User: The target is a DNA breaking-rejoining protein from Rhizobiaceae.

Target sequence: MVLVGQQATAADKTVVVKFKPGARSTTVKGSLRGYDGVTYVIGANAGQAMSILFSPKNSSCYFNVTAPGAEEALFNGSTTGNEFSANLDASGNYEAQVYLMRNAARRNETCQYSMTVEIGG

Starting binder: DEEDLIEDFEEFLEQVEANGQMDDLANPDSPVARNFRRRFRRFRSRRMVRRILRFVRRNFSRRERRLIRRAMRQ

Structure prediction before any mutation:
Amino acid sequence: MVLVGQQATAADKTVVVKFKPGARSTTVKGSLRGYDGVTYVIGANAGQAMSILFSPKNSSCYFNVTAPGAEEALFNGSTTGNEFSANLDASGNYEAQVYLMRNAARRNETCQYSMTVEIGG
Amino acid sequence: DEEDLIEDFEEFLEQVEANGQMDDLANPDSPVARNFRRRFRRFRSRRMVRRILRFVRRNFSRRERRLIRRAMRQ
């Protein structure tokens, strides 16, 4: 797992994303402050398409996506923005890690956000 | 405030370089180029722009500086 930010005293929360029976889309809401992070665990299979639309109220708040078992993120939101879309190459638990970029975290800013996850295919 | 915007933009540029994404700035439709423009539109004064140009001159290669300045014009 690729850790977001620095190793000082970051506190991470883990949330398993659940879909209603038959649904392929769900929206989660959350908040974090400073160096804290929230990791969303999303089960998915190779061959599916995944998309994530991230709607933060803080422009320095982003998310990364890491494939099952990978050390490095396959998507870095701080450079590419708030929308992830990919055809998945692996089956298992994907992680969407929400964080504030380093300087905003150092300023102890708060991020309120919503995140819509869709899996198709 | 202006200082926070400058710091965040500097960090953004460092991340683009570290991730090997500088060439994406040459494509105005790329997600990196769109993010660049969204951030840069928030700069309201020539002082802020001069501060970023100084940072860019000190921290990026000649080729990278050309890419960044081109993106500023978009």

Reply: All structures and binding changes here come from computational predictions of each variant's interface, not from measurements.

User: What happens if the binder takes E7R and E11R in helix 1, with R38P and R39K in helix 3?

Reply: This mutant is predicted to bind far worse, and it cannot be placed reliably on the target. In the starting template, Glu7 forms salt bridges with target Arg106 and Arg107, while Glu11 hydrogen-bonds to target Arg102 and Asn103. Arginines would plausibly be repelled there, and proline may disrupt helix 3, but their effects cannot be separated.

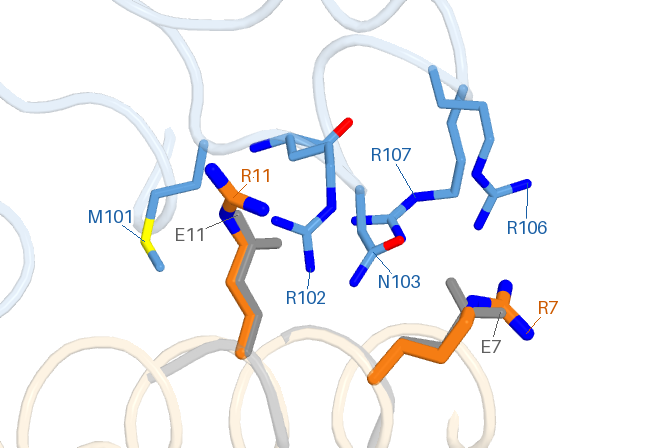
E11R and E7R laid onto the template's pose, with old side chains gray, new ones orange, and target residues, including Arg102, Arg106 and Arg107, blue. Only one of the repeated predictions is pictured each time, with dashes for its possible hydrogen bonds; the text counts only contacts that most of the models share.

User: What about R39K alone?

Reply: It is predicted to strengthen binding, and the mutant becomes the template. Binder Arg39 both hydrogen-bonds to target Tyr62 and rests against it, whereas lysine keeps only the hydrogen bond. The slimmer side chain may fit more easily, though the contacts do not explain the gain.

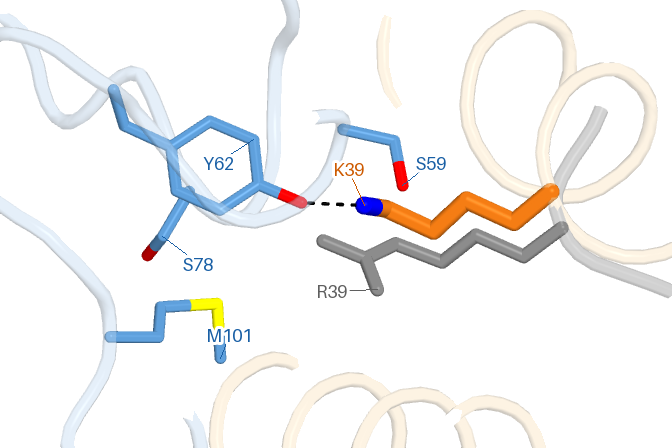
R39K beside target Ser59, Tyr62, Ser78 and Met101.

User: How does E11D fare?

Reply: The predicted effect is negative. Binder Asp11 still lies against target Met101 and Arg102 and gains a salt bridge with the latter, but it loses glutamate's hydrogen bonds to the target's Asn103 side chain and the backbone of Arg102 and Asn103. Aspartate has the same charge and is one carbon shorter, so reach appears to matter.

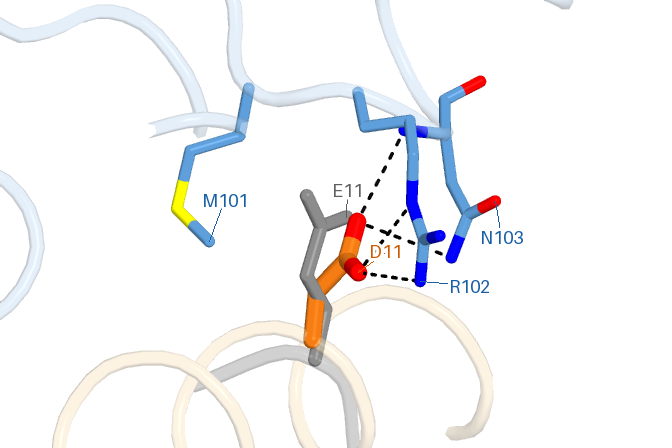
E11D with target Met101, Arg102 and Asn103.

User: And E11L and F12N, together with Q21M in helix 2?

Reply: The combination is predicted to be very damaging, leaving no dependable bound arrangement. Leucine cannot make the side-chain hydrogen bonds of binder Glu11. The other mutations alter two partners of target Thr79: Phe12, which packs against it, and Gln21, which hydrogen-bonds to it. Any of these changes could contribute.

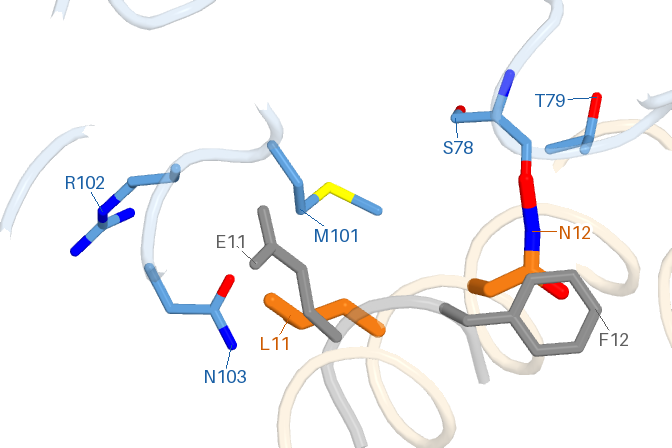
E11L and F12N near target Thr79, Met101, Arg102 and Asn103.

User: What do E7K, Q21P and R42E do, one in each of those three helices?

Reply: They are predicted to weaken binding greatly. Binder Lys7 makes a backbone hydrogen bond to target Asn103 but gives up the salt bridges to Arg106 and Arg107. Binder positions 21 and 42 lose their hydrogen bonds to target Thr79 and Ser59, respectively. New packing between binder Lys39 and target Tyr62 apparently cannot compensate.

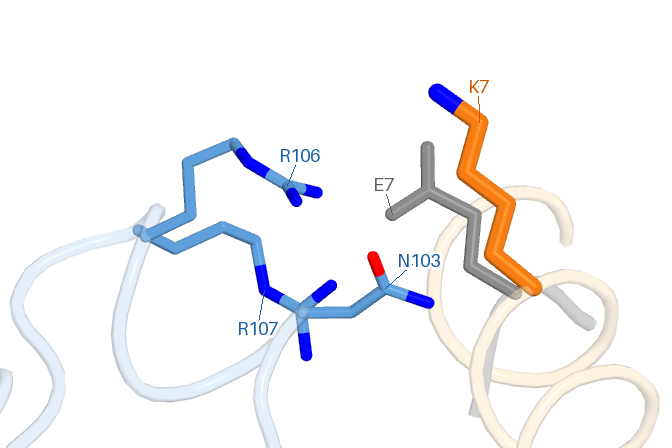
E7K with target Asn103, Arg106 and Arg107.

User: What does E7P do by itself?

Reply: It is predicted to be tolerated, with binding about the same, so the template keeps Glu7. Proline also loses both salt bridges and makes a backbone hydrogen bond to target Asn103. This suggests that those bridges add little, as is common for charge pairs exposed to water.

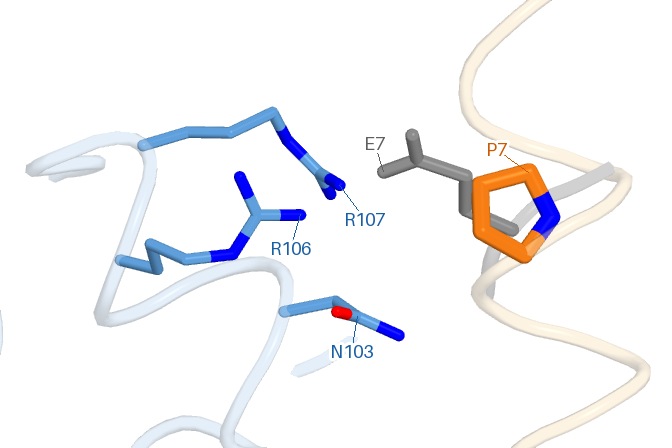
E7P beside target Asn103, Arg106 and Arg107.

User: Suppose E11D is combined with N35R, R38E and K39R in helix 3?

Reply: Predicted binding is much worse, and the binder's placement becomes uncertain. Two mutations are already unfavorable individually, since E11D shortens the glutamate and K39R undoes the earlier gain. In addition, binder Asn35 hydrogen-bonds to the backbone of target Ser78 and Thr79, a close fit that a long arginine may not reproduce.

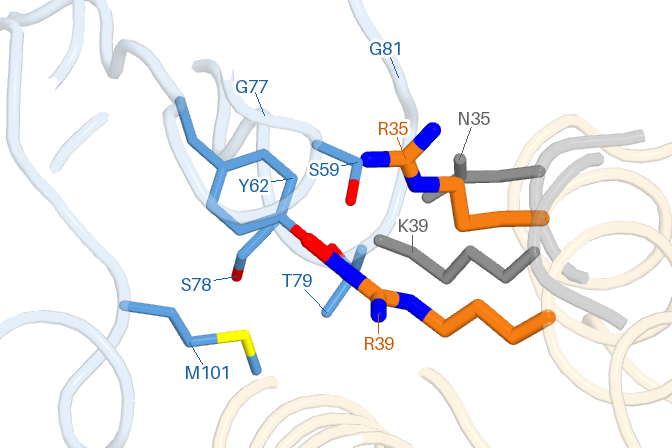
N35R and K39R near target Tyr62, Ser78, Thr79 and Gly81.

User: What is the effect of Q15E in helix 1?

Reply: It is predicted to be advantageous and joins the template. Binder Gln15 only grazes target Ser78, Thr79 and Met101, and glutamate adds a similarly light contact with Arg102. No salt bridge appears, but general attraction to this positively charged region is a reasonable explanation.

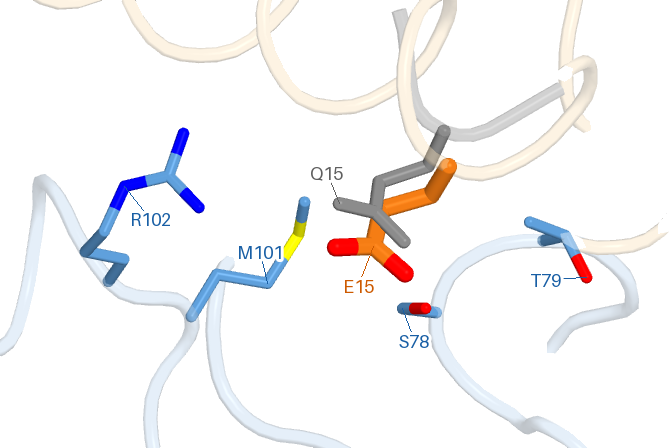
Q15E with target Ser78, Thr79, Met101 and Arg102.

User: How about D4N, E7D and N19Q, all in helix 1?

Reply: This mutant is predicted to bind better, and all three mutations carry forward. Binder Asn4 still packs against target Arg107, losing a salt bridge but also a likely repulsion from target Glu109. Binder Asp7 retains only the backbone hydrogen bond to target Asn103. The longer Gln19 reaches target Asn76, while binder Glu15 now hydrogen-bonds to that asparagine and leans on target Thr79. These gains may outweigh the lost salt bridges, though no single mutation can be credited.

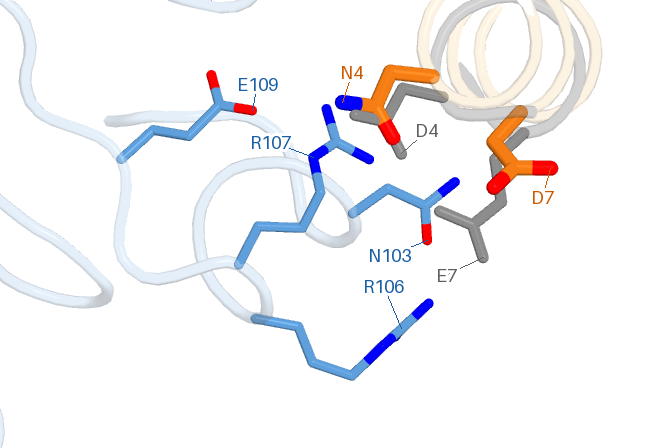
E7D and D4N beside target Asn103, Arg106, Arg107 and Glu109.

User: And D24A in helix 2?

Reply: The predicted effect is neutral, and the template stays as it is. Neither aspartate nor alanine makes a lasting contact with the target from here. Binder Glu15 picks up packing against target Met101, without evident benefit.

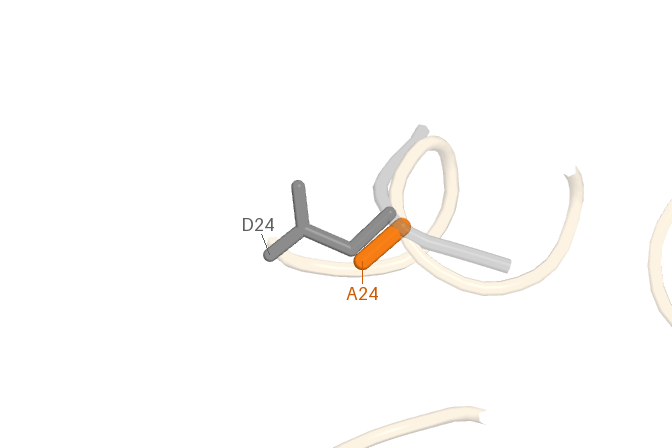
D24A, with no target residue near enough to be drawn.

User: What comes of F12Q in helix 1?

Reply: It is predicted to weaken binding. Binder Phe12 packs against target Thr79, whereas glutamine hydrogen-bonds to target Tyr62 and the Ser78 backbone and rests on Met101. Binder Lys39 gains contacts too. The likely lesson is that extra polar contacts, which must compete with water, need not repay the loss of a well-placed hydrophobic ring.

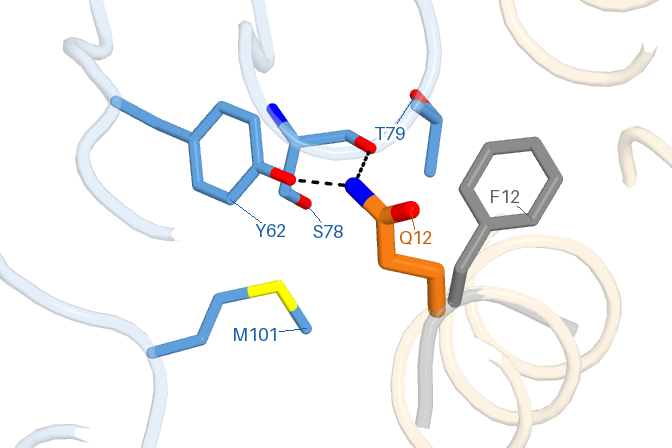
F12Q among target Tyr62, Ser78, Thr79 and Met101.

User: How does Q19H with K39T compare?

Reply: The pair is predicted to be damaging. Binder His19 stays against target Asn76 and adds a hydrogen bond to it, but binder Glu15 loses its own bond to that residue and its packing on target Thr79. Binder Thr39 also lacks lysine's faint contacts with target Ser59 and Ser78. Histidine may be displacing a more useful partner, although neither mutation is tested alone.

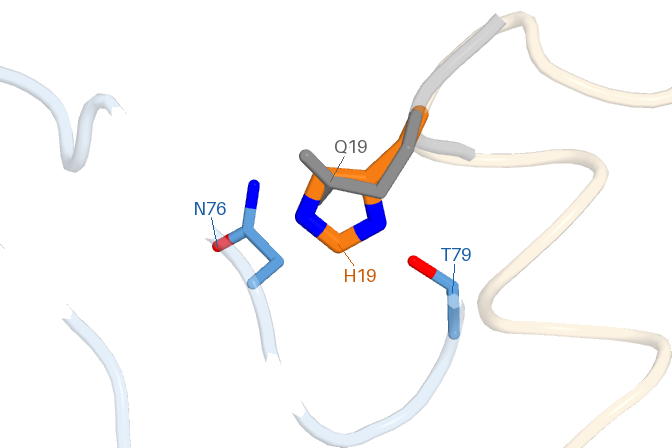
Q19H with target Asn76 and Thr79.

User: What about E14T and Q19V in helix 1, plus P31R in helix 3?

Reply: The predicted effect is strongly negative. Binder Thr14 loses a marginal contact with target Arg102, and Val19 only brushes target Asn76 and Thr79. Binder Arg31 keeps the packing on target Thr80 and adds a hydrogen bond to the Glu83 backbone. Looser packing at position 19 and a more positive binder may both hurt, but the contacts do not fully explain so large a drop.

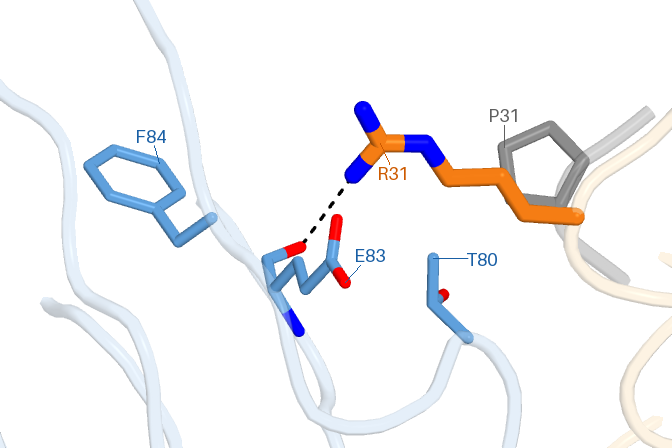
P31R near target Thr80, Glu83 and Phe84.

User: What if D7E restores the original glutamate?

Reply: Predicted binding is essentially unchanged, so Asp7 stays in the template. Glutamate keeps the backbone hydrogen bond to target Asn103 and regains a salt bridge with Arg107. As with E7P, a salt bridge from this position seems to count for little.

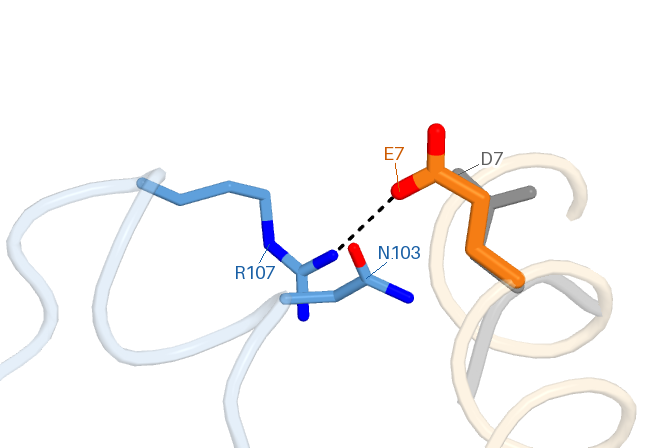
D7E beside target Asn103 and Arg107.

User: How do D8F and F12S in helix 1 fare with P31Y and V32H in helix 3?

Reply: They are predicted to be severely damaging, and no trustworthy pose emerges. In the template, Asp8 hydrogen-bonds to target Ser60 and pairs with Arg107, neither of which phenylalanine's side chain can do. Serine removes the ring that covers target Thr79, while the helix 3 mutations put larger groups near target Thr80. Their individual shares are unknown.

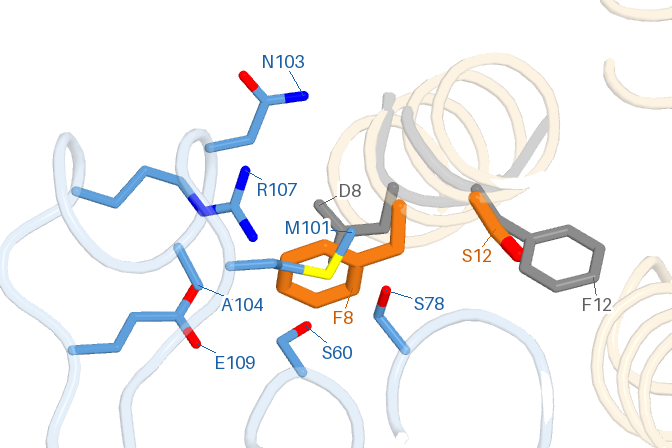
D8F and F12S laid onto the template's pose, near target Ser60, Ser78, Met101 and Arg107.

User: And the combination of N4Q, D7N, V32E and K39V?

Reply: This mutant is predicted to bind far worse, with its position on the target unresolved. The template's Asn4 and Asp7 contact target Arg107 and Asn103, respectively, while its Val32 and Lys39 touch the target only lightly. One possibility is that glutamate is poorly accommodated in valine's place near target Thr79 and Thr80, but the contacts do not settle the cause.

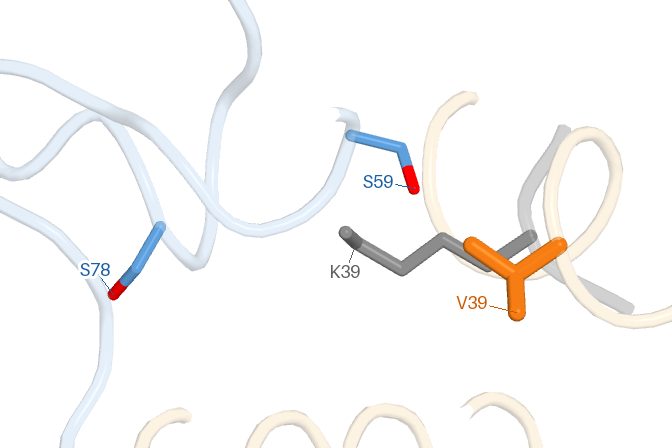
K39V laid onto the template's pose, beside target Ser59 and Ser78.

User: What about I6V and E17K in helix 1, K39N in helix 3, and F43I in a loop?

Reply: The predicted effect is positive, and all four enter the template. Binder positions 6, 17 and 43 have no persistent target contact before or after. Position 39 merely trades glancing contacts with target Ser59 and Ser78 for one with Tyr62. The contacts leave the gain unexplained, though a change in the binder's own packing is possible.

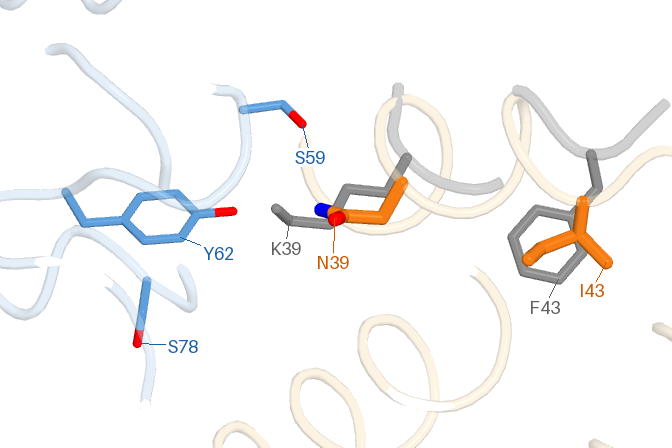
K39N and F43I, with target Ser59, Tyr62 and Ser78.

User: What do N35H and R38K do in helix 3?

Reply: They are predicted to strengthen binding, and both are kept. Binder His35 gives up asparagine's hydrogen bonds to the backbone of target Ser78 and Thr79. It keeps the packing on target Thr79 and Thr80, extends it to Tyr62 and Gly81, and hydrogen-bonds to Tyr62. Binder Lys38 remains peripheral, just skimming target Asn82. Histidine's flat, polar ring plausibly covers this patch better, although its effect is not isolated.

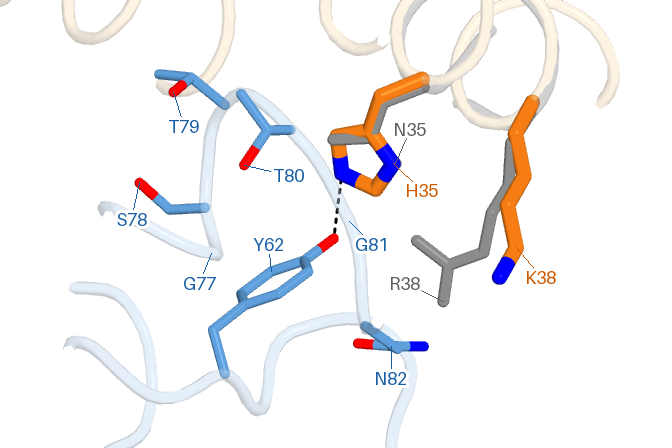
N35H and R38K near target Tyr62, Thr79, Thr80, Gly81 and Asn82.

User: Which design is best overall, and what does this target want from a binder?

Reply: The best is the template after N35H and R38K, which is predicted to bind far better than the starting design. It carries D4N, I6V, E7D, Q15E, E17K, N19Q, N35H, R38K, R39N and F43I.

Final sequence: DEENLVDDFEEFLEEVKAQGQMDDLANPDSPVARHFRKNFRRIRSRRMVRRILRFVRRNFSRRERRLIRRAMRQ

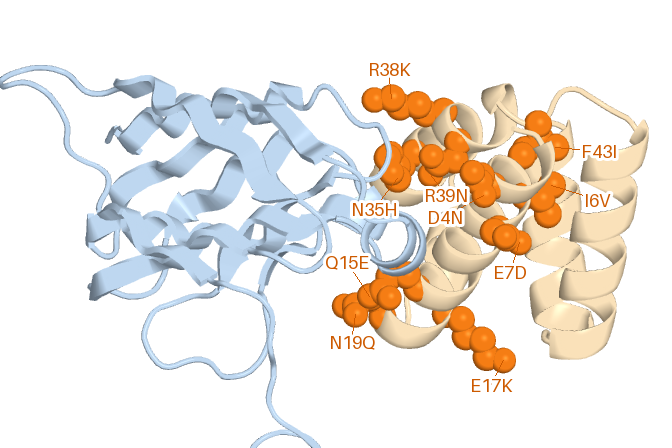
The whole final complex, with the target pale blue, the binder pale orange, and side chains that differ from the start as orange spheres.

The predictions favor a binder that engages two patches. At the target's Met101, Arg102 and Asn103, they favor glutamate at binder position 11, long enough to hydrogen-bond to the target backbone. Binder Asp8 and Glu14 add salt bridges to target Arg107 and Arg102, respectively, though neither is tested alone. Binder positions 4 and 7 appear able to do without salt bridges.

Around target Thr79, the predictions favor hydrophobic packing from binder Phe12, accompanied by Val16, a hydrogen bond from Gln21, and Pro31 against target Thr80. Polar side chains line this patch, with binder Glu15 and Gln19 at target Asn76 and binder His35 reaching target Tyr62. Binder position 39 does not appear to need a positive charge.

The clearest changes to avoid are shortening binder Glu11 and making Phe12 polar, since each weakens predicted binding despite new contacts. Positive charges facing the target's arginines, and prolines at binder positions 21 or 38, also look risky, though that evidence comes only from combined mutations.